A methionine in a loop, with a glycine just before it and a proline two places after, is the most distinctive residue of this site on an XRE family transcriptional regulator from Micrococcales. Acidic side chains, several arginines and a tyrosine lie around it. The binder is a 64-residue miniprotein with three helices.

Target sequence: MATTVRHDQRPGLRAHEDSIRLPFSELVSQLRDILGVRVVAYIGGVKSARSVSTWAEGASKPSEADQQRLRDAFYAAALLRESYDATTVQSWFRGMNPALNDEAPAQVLREGDQMKAARDVITAAKSFAHIG

Starting binder: MDEEKIKRIVKNIIEMYGPDDDYDEETKKKIYREYYKFLEKNLPHYPPETKEFAKKLMEYLKKI

Co-folded model of the target and the binder:
Amino acid sequence: MATTVRHDQRPGLRAHEDSIRLPFSELVSQLRDILGVRVVAYIGGVKSARSVSTWAEGASKPSEADQQRLRDAFYAAALLRESYDATTVQSWFRGMNPALNDEAPAQVLREGDQMKAARDVITAAKSFAHIG
Amino acid sequence: MDEEKIKRIVKNIIEMYGPDDDYDEETKKKIYREYYKFLEKNLPHYPPETKEFAKKLMEYLKKI
């Protein structure tokens, strides 16, 4: 058996696995590199970039609910990064989204019912990645 | 109904784009202009109902 052929991987599989398996500090650090500190702070329900820095450094962490919200954001962001550069992914999170009642995905994640918001945003992200 | 939604979106835009606390009026106007351009670029890709709403939002951003 000299050759292993890697057939197709499901779109977003690595993003999903990372959203579950990465240590929270590393997840926040990578999310900040994609979305920028302001969007991460907004989704995390804090006003200060300093809070995001302490999360990324492992010096603190928010509530379990806020951690999950950021993991859901990471799943969507990392999935989109498979097809789009970071600038485009950041713009997608900030922009009006017809699939989300014209609200921004970041707003939906911050303000919506947590399980529904995650499903809706991740579904919209999959649609945007596959159509685009 | 649309007015409340527009105001909520505009507040969220400022929160997402702005630095920590205090924004002067120049910073806010810059943010509004950037978002206006973002909507203008994406306008052809929106469904008809969303396009109509986006135009209302763009008019609001122009005025403030």

Every structure here is a computed model, and every rise, fall or tie in affinity is an estimate, with nothing measured. Each variant makes a change to the incumbent, the best design so far, and is compared with it.

Problem. In the binder's third helix, what follows from changing threonine 50 to asparagine?

Solution. Predicted affinity falls. Thr50 rests against the target's Pro98, whereas the asparagine variant cannot be placed on the target with confidence. A longer, more polar side chain may fit poorly beside the proline ring. The starting design remains the incumbent.

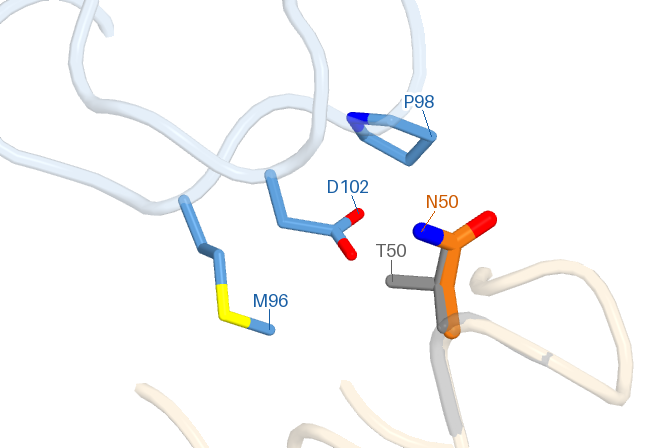
Threonine 50 to asparagine, overlaid on the earlier pose near target Met96, Pro98 and Asp102, with the old side chain gray, the new one orange and target residues blue. In every panel, a dashed line is a polar contact in that particular model; only those that persist from model to model count as bonds in the text.

Problem. What happens when a binder loop takes the change glycine 18 to glutamate?

Solution. Predicted affinity is about the same. Gly18 only grazes the target's Arg38. Glutamate could in principle pair with that arginine, but it forms no lasting contact, and the change is left behind.

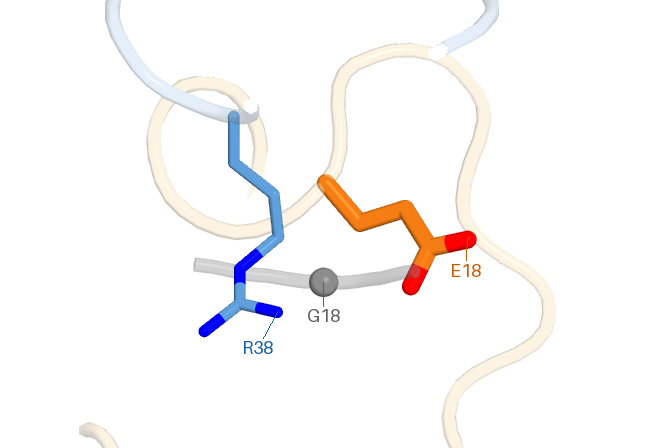
Glycine 18 to glutamate, with target Arg38.

Problem. How does the binder fare with glutamate 49 to lysine, in its third helix?

Solution. Predicted affinity rises sharply. Neither side chain holds a steady contact with the target, and the binder's Phe38 even loses touch with target Ser91, so the contacts do not explain the gain. Reversing the charge might suit the target's acidic stretch around Asp102 at a distance, or favor the binder's own fold. This variant becomes the incumbent.

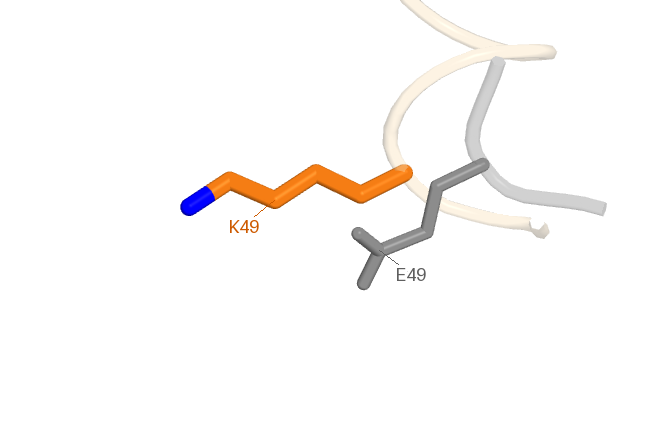
Glutamate 49 to lysine, with no target residue near enough to draw.

Problem. In the binder's second helix, what is the effect of tyrosine 35 to isoleucine?

Solution. There is a large fall in predicted affinity. Tyr35 lies against the target's Gly95 and hydrogen-bonds to the backbone of Met96, and with isoleucine no reliable binding pose emerges. Glycine leaves the backbone exposed to a flat ring, and a short, branched side chain with no hydroxyl probably replaces neither the ring nor the bond. Tyr35 stays.

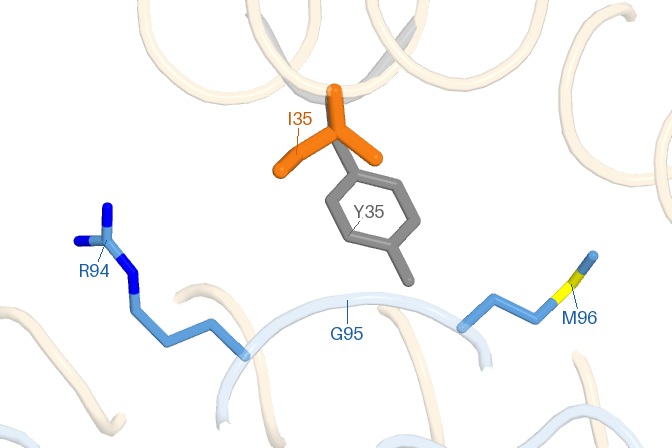
Tyrosine 35 to isoleucine, overlaid on the earlier pose beside target Arg94, Gly95 and Met96.

Problem. What does tyrosine 23 to lysine do in a loop of the binder?

Solution. It leaves predicted affinity essentially level. Tyr23 has no persistent target contact, while lysine brings a positive charge near the target's Arg38. Any repulsion seems mild, perhaps because both side chains are flexible. The incumbent is unchanged.

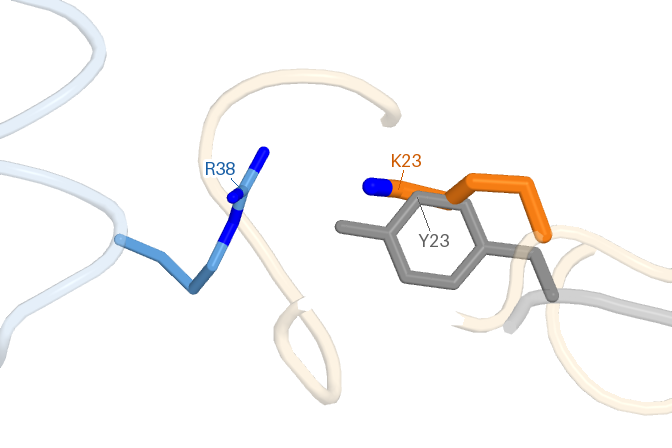
Tyrosine 23 to lysine, with target Arg38.

Problem. How does the binder's second helix respond to leucine 39 to isoleucine?

Solution. Predicted affinity hardly moves. Leu39 touches the target's Met96, and isoleucine, which branches nearer the backbone, loses that contact. Meanwhile the binder's Ala54 meets Met96, and its Lys5 gains packing and a hydrogen bond with target Asn101, which may offset the loss. Leucine is retained.

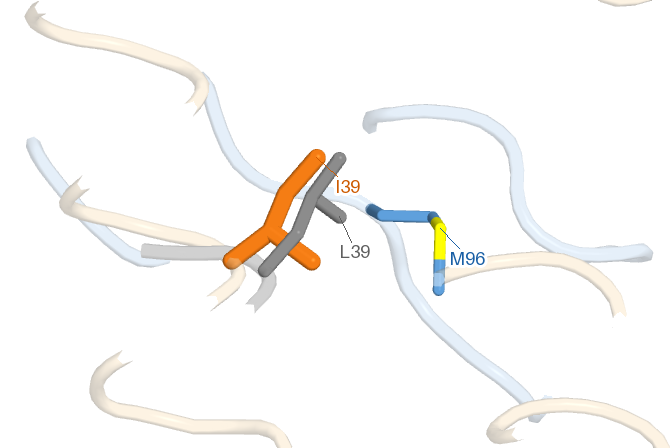
Leucine 39 to isoleucine, with target Met96.

Problem. In the binder's first helix, what comes of arginine 8 to glutamine?

Solution. Predicted affinity falls steeply. Arg8 forms salt bridges with the target's Glu103 and Glu111, and the glutamine variant has no dependable pose. Glutamine is polar but neutral, so the likely cause is the loss of a positive charge facing these carboxylates. The change is dropped.

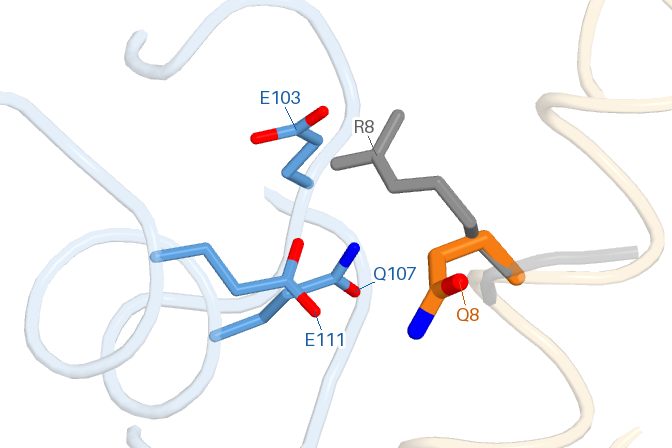
Arginine 8 to glutamine, overlaid on the earlier pose near target Glu103, Gln107 and Glu111.

Problem. Further along that helix, what results from glutamate 15 to glutamine?

Solution. The variants tie, roughly, in predicted affinity. The binder's Glu15 leans on target Tyr42 and pairs with target Arg110. Glutamine keeps the tyrosine contact and gives up the salt bridge, which suggests that this charge pair adds little. The incumbent keeps Glu15.

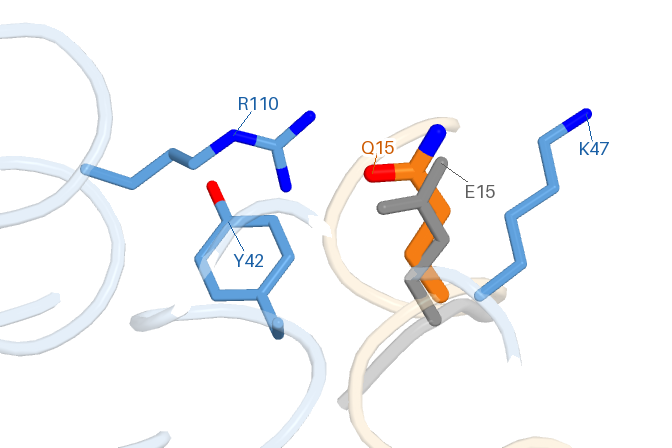
Glutamate 15 to glutamine, with target Tyr42, Lys47 and Arg110.

Problem. Near the start of the binder's first helix, what is the result of lysine 5 to valine?

Solution. Predicted affinity falls. Lys5 donates a hydrogen bond to the backbone of target Asn101, whereas the short, nonpolar valine makes no steady contact. The binder's Arg8 also loses its salt bridges and its Asn12 loses a hydrogen bond to target Tyr42, although Phe38 regains target Ser91. Lysine may help seat the whole helix, and it stays.

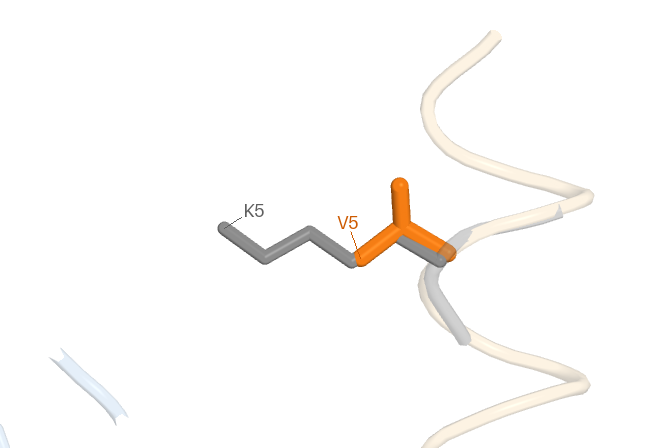
Lysine 5 to valine, with the old binder overlaid on the new pose and no target residue near enough to draw.

Problem. In the loop before the binder's third helix, what does proline 47 to methionine bring?

Solution. A large fall in predicted affinity follows. Pro47 sits against the target's Pro98, and the methionine variant finds no convincing placement. Methionine is also nonpolar, so the missing feature is plausibly proline's compact ring or its restraint on the loop. Proline is kept.

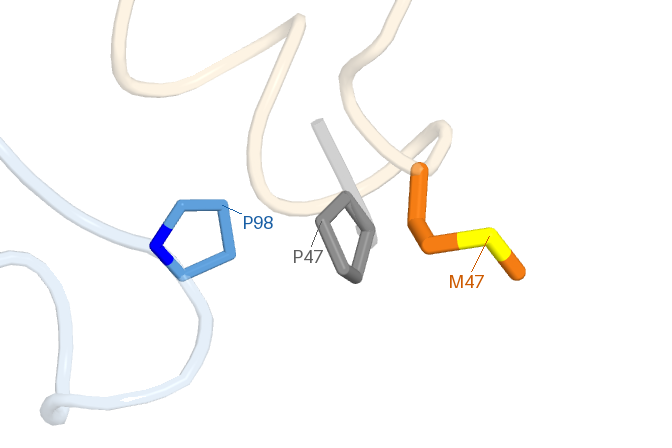
Proline 47 to methionine, with target Pro98.

Problem. What happens to the binder with arginine 8 to lysine?

Solution. Predicted affinity falls, though less than with glutamine. Lysine keeps the salt bridge to target Glu111 but not the one to Glu103, and the binder's Thr50 loses packing with target Asp102. Charge appears to do part of the job, with arginine's longer reach and broad guanidinium group doing the rest. Arg8 remains.

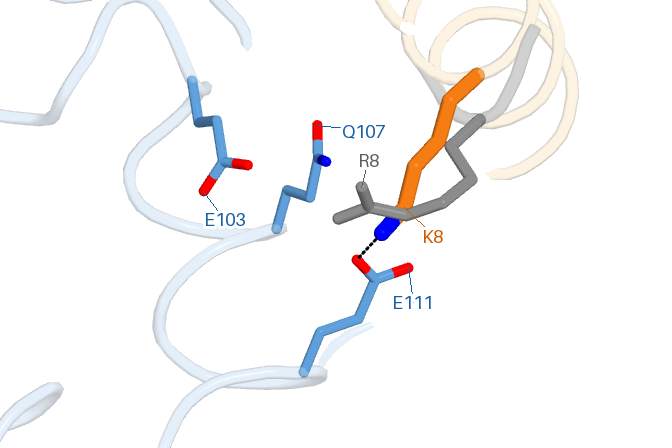
Arginine 8 to lysine, with target Glu103, Gln107 and Glu111.

Problem. In the middle of the binder's first helix, how does asparagine 12 to histidine turn out?

Solution. The variant's predicted affinity falls. Like Asn12, histidine hydrogen-bonds to target Tyr42 and Glu111 and lies against Tyr42 and Gln107, and it adds packing on Glu111. The binder's Lys5 also gains contact with target Asp102. However, Arg8 loses its bridge to Glu111 and Thr50 its packing on Asp102. The bulkier ring may crowd Arg8 away from its partner, and the change is discarded.

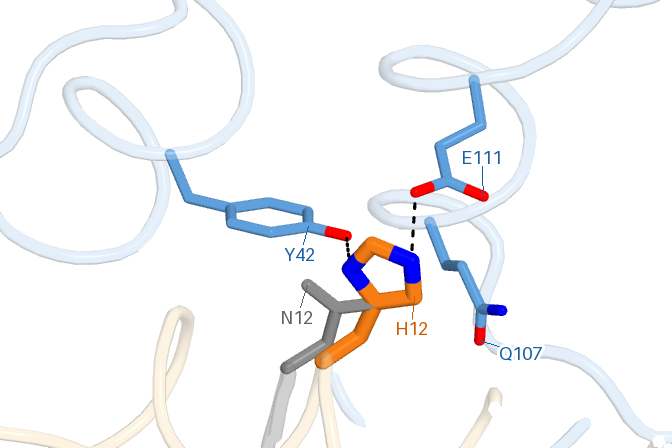
Asparagine 12 to histidine, with target Tyr42, Gln107 and Glu111.

Problem. In the binder's second helix, what is the effect of phenylalanine 38 to tyrosine?

Solution. Predicted affinity rises. Both rings lie against the target's Gly95, and no new hydrogen bond appears, so the contacts leave the gain unexplained. A hydroxyl may simply suit a partly exposed ring. The tyrosine variant is now the incumbent.

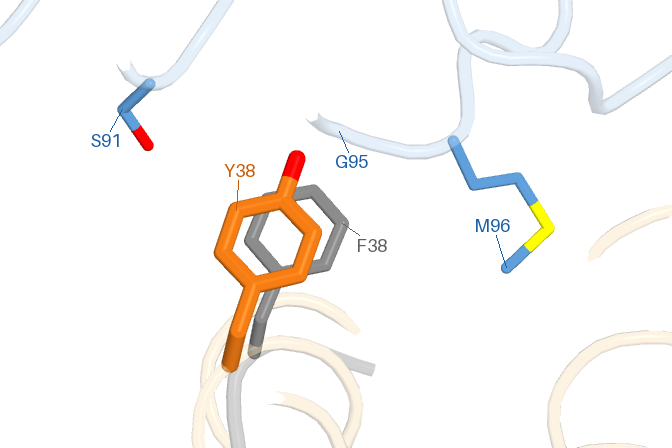
Phenylalanine 38 to tyrosine, with target Ser91, Gly95 and Met96.

Problem. At the same binder position, what follows from tyrosine 38 to asparagine?

Solution. Here predicted affinity falls. Asparagine loses the contact with target Gly95, and a new salt bridge between the binder's Lys5 and target Asp102 does not make up the difference. Polarity alone seems insufficient without a ring to cover the glycine. Tyr38 is carried forward.

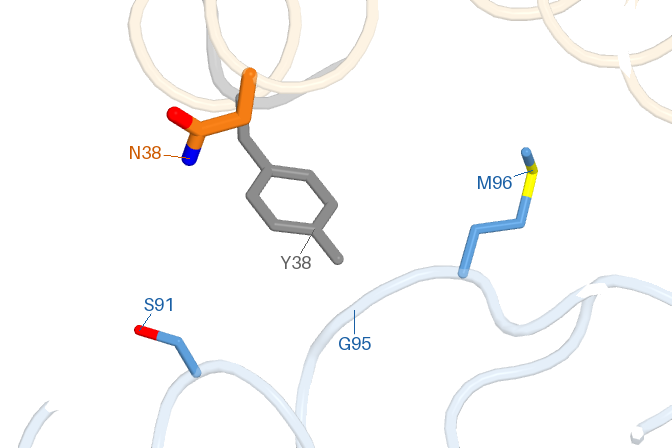
Tyrosine 38 to asparagine, with target Ser91, Gly95 and Met96.

Problem. In the binder's third helix, what does threonine 50 to serine do?

Solution. It brings a rise in predicted affinity. In the incumbent, Thr50 touches target Pro98 and Asp102 and hydrogen-bonds to the aspartate. Serine keeps the proline contact and the hydrogen bond, shedding only the packing on Asp102. Together with the asparagine result, this suggests a tight spot that suits a small hydroxyl side chain. The serine variant takes over as incumbent.

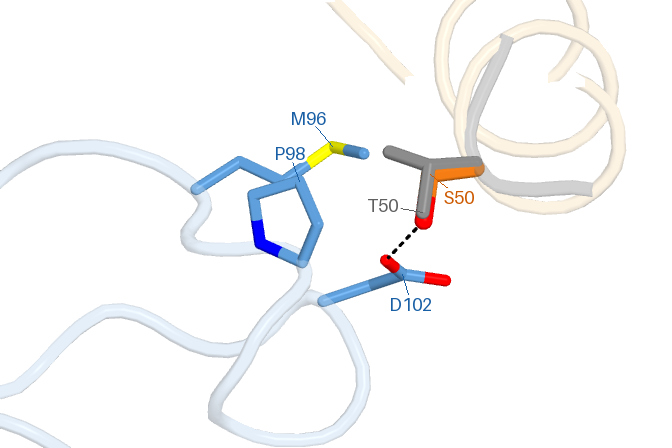
Threonine 50 to serine, with target Met96, Pro98 and Asp102.

Problem. How does glutamate 15 to leucine play out in the binder's first helix?

Solution. Predicted affinity holds about steady. Leucine stays against target Tyr42 but cannot form a salt bridge with Arg110, and the binder's Arg8 lets go of target Glu103. Glutamate, glutamine and leucine all reach the tyrosine, so that contact may matter more than charge here. The Glu103 bridge also seems dispensable in this setting. The change is not adopted.

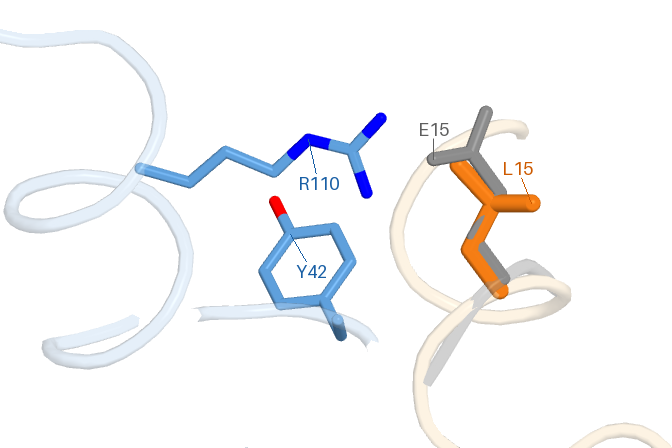
Glutamate 15 to leucine, with target Tyr42 and Arg110.

Problem. In the loop after the binder's first helix, what comes of aspartate 20 to serine?

Solution. Little changes in predicted affinity. Asp20 pairs with the target's Arg38 and hydrogen-bonds to the backbone of its Ala49, while serine merely brushes target Lys47. Polar contacts at an edge may be worth little more than the contacts with water that they replace. Asp20 stays in the incumbent.

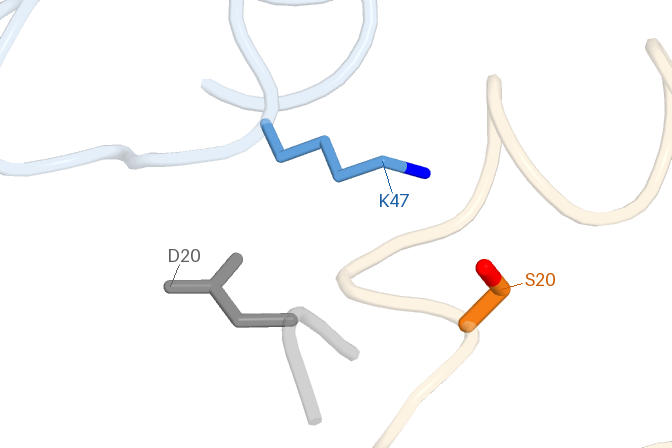
Aspartate 20 to serine, with the old binder overlaid on the new pose near target Lys47.

Problem. At the end of the binder's first helix, what results from tyrosine 17 to phenylalanine?

Solution. Predicted affinity is practically unchanged. Either ring lies against the target's Arg94. The hydrogen bond that Tyr17 makes to this arginine in the starting design is already absent in the incumbent, so the hydroxyl apparently has little to contribute. The incumbent stands.

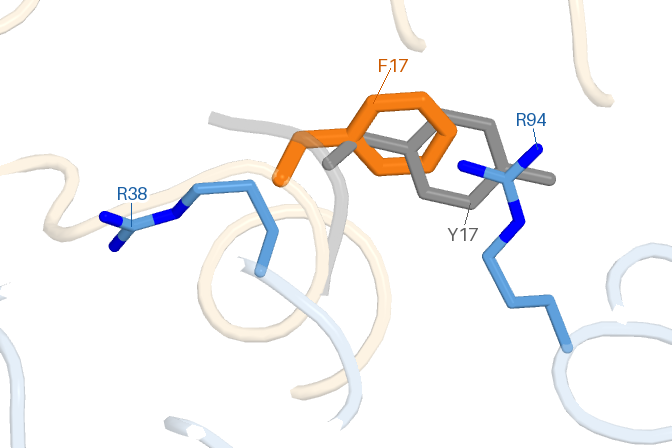
Tyrosine 17 to phenylalanine, with target Arg38 and Arg94.

The best design overall carries glutamate 49 to lysine, phenylalanine 38 to tyrosine and threonine 50 to serine. Its predicted affinity is far above that of the start, and its interface is modelled with confidence.

Final binder: MDEEKIKRIVKNIIEMYGPDDDYDEETKKKIYREYYKYLEKNLPHYPPKSKEFAKKLMEYLKKI

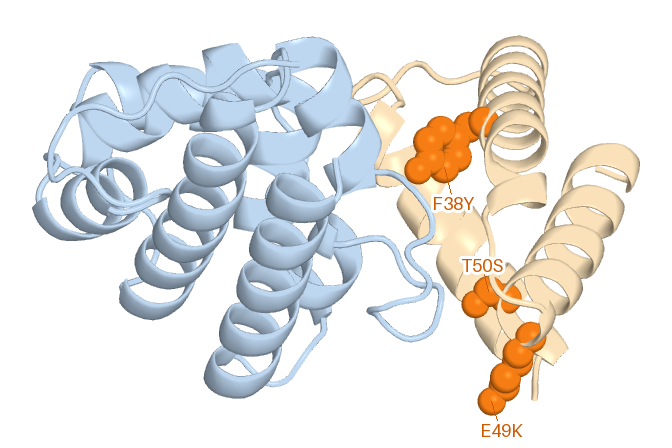
The final complex, with the target pale blue, the binder pale orange and the side chains that differ from the start as orange spheres.

The predictions favor a binder that fits closely around the target's loop from Gly95 to Asp102. Over Gly95 they favor aromatic rings, with tyrosine at binder positions 35 and 38, the former also bonding to the Met96 backbone. Beside target Pro98 they favor proline at binder position 47 and a small serine at 50, whose hydroxyl reaches Asp102. The binder's Tyr46 and Phe53 also cover Met96, though neither is varied here.

On the binder's first helix, the predictions favor Lys5 toward the backbone of target Asn101, Arg8 toward Glu103 and Glu111, and a compact Asn12 bonding to Tyr42 and Glu111. Lysine is strongly preferred to glutamate at binder position 49, despite making no steady contact. Binder positions 15, 17, 18, 20, 23 and 39 tolerate the changes tried, and charge pairing with the target's arginines appears to offer little.

The changes to avoid, by these predictions, are removing the rings at binder positions 35, 38 or 47, replacing Lys5 with a short nonpolar residue, neutralizing or shortening Arg8, and adding bulk at 12 or 50.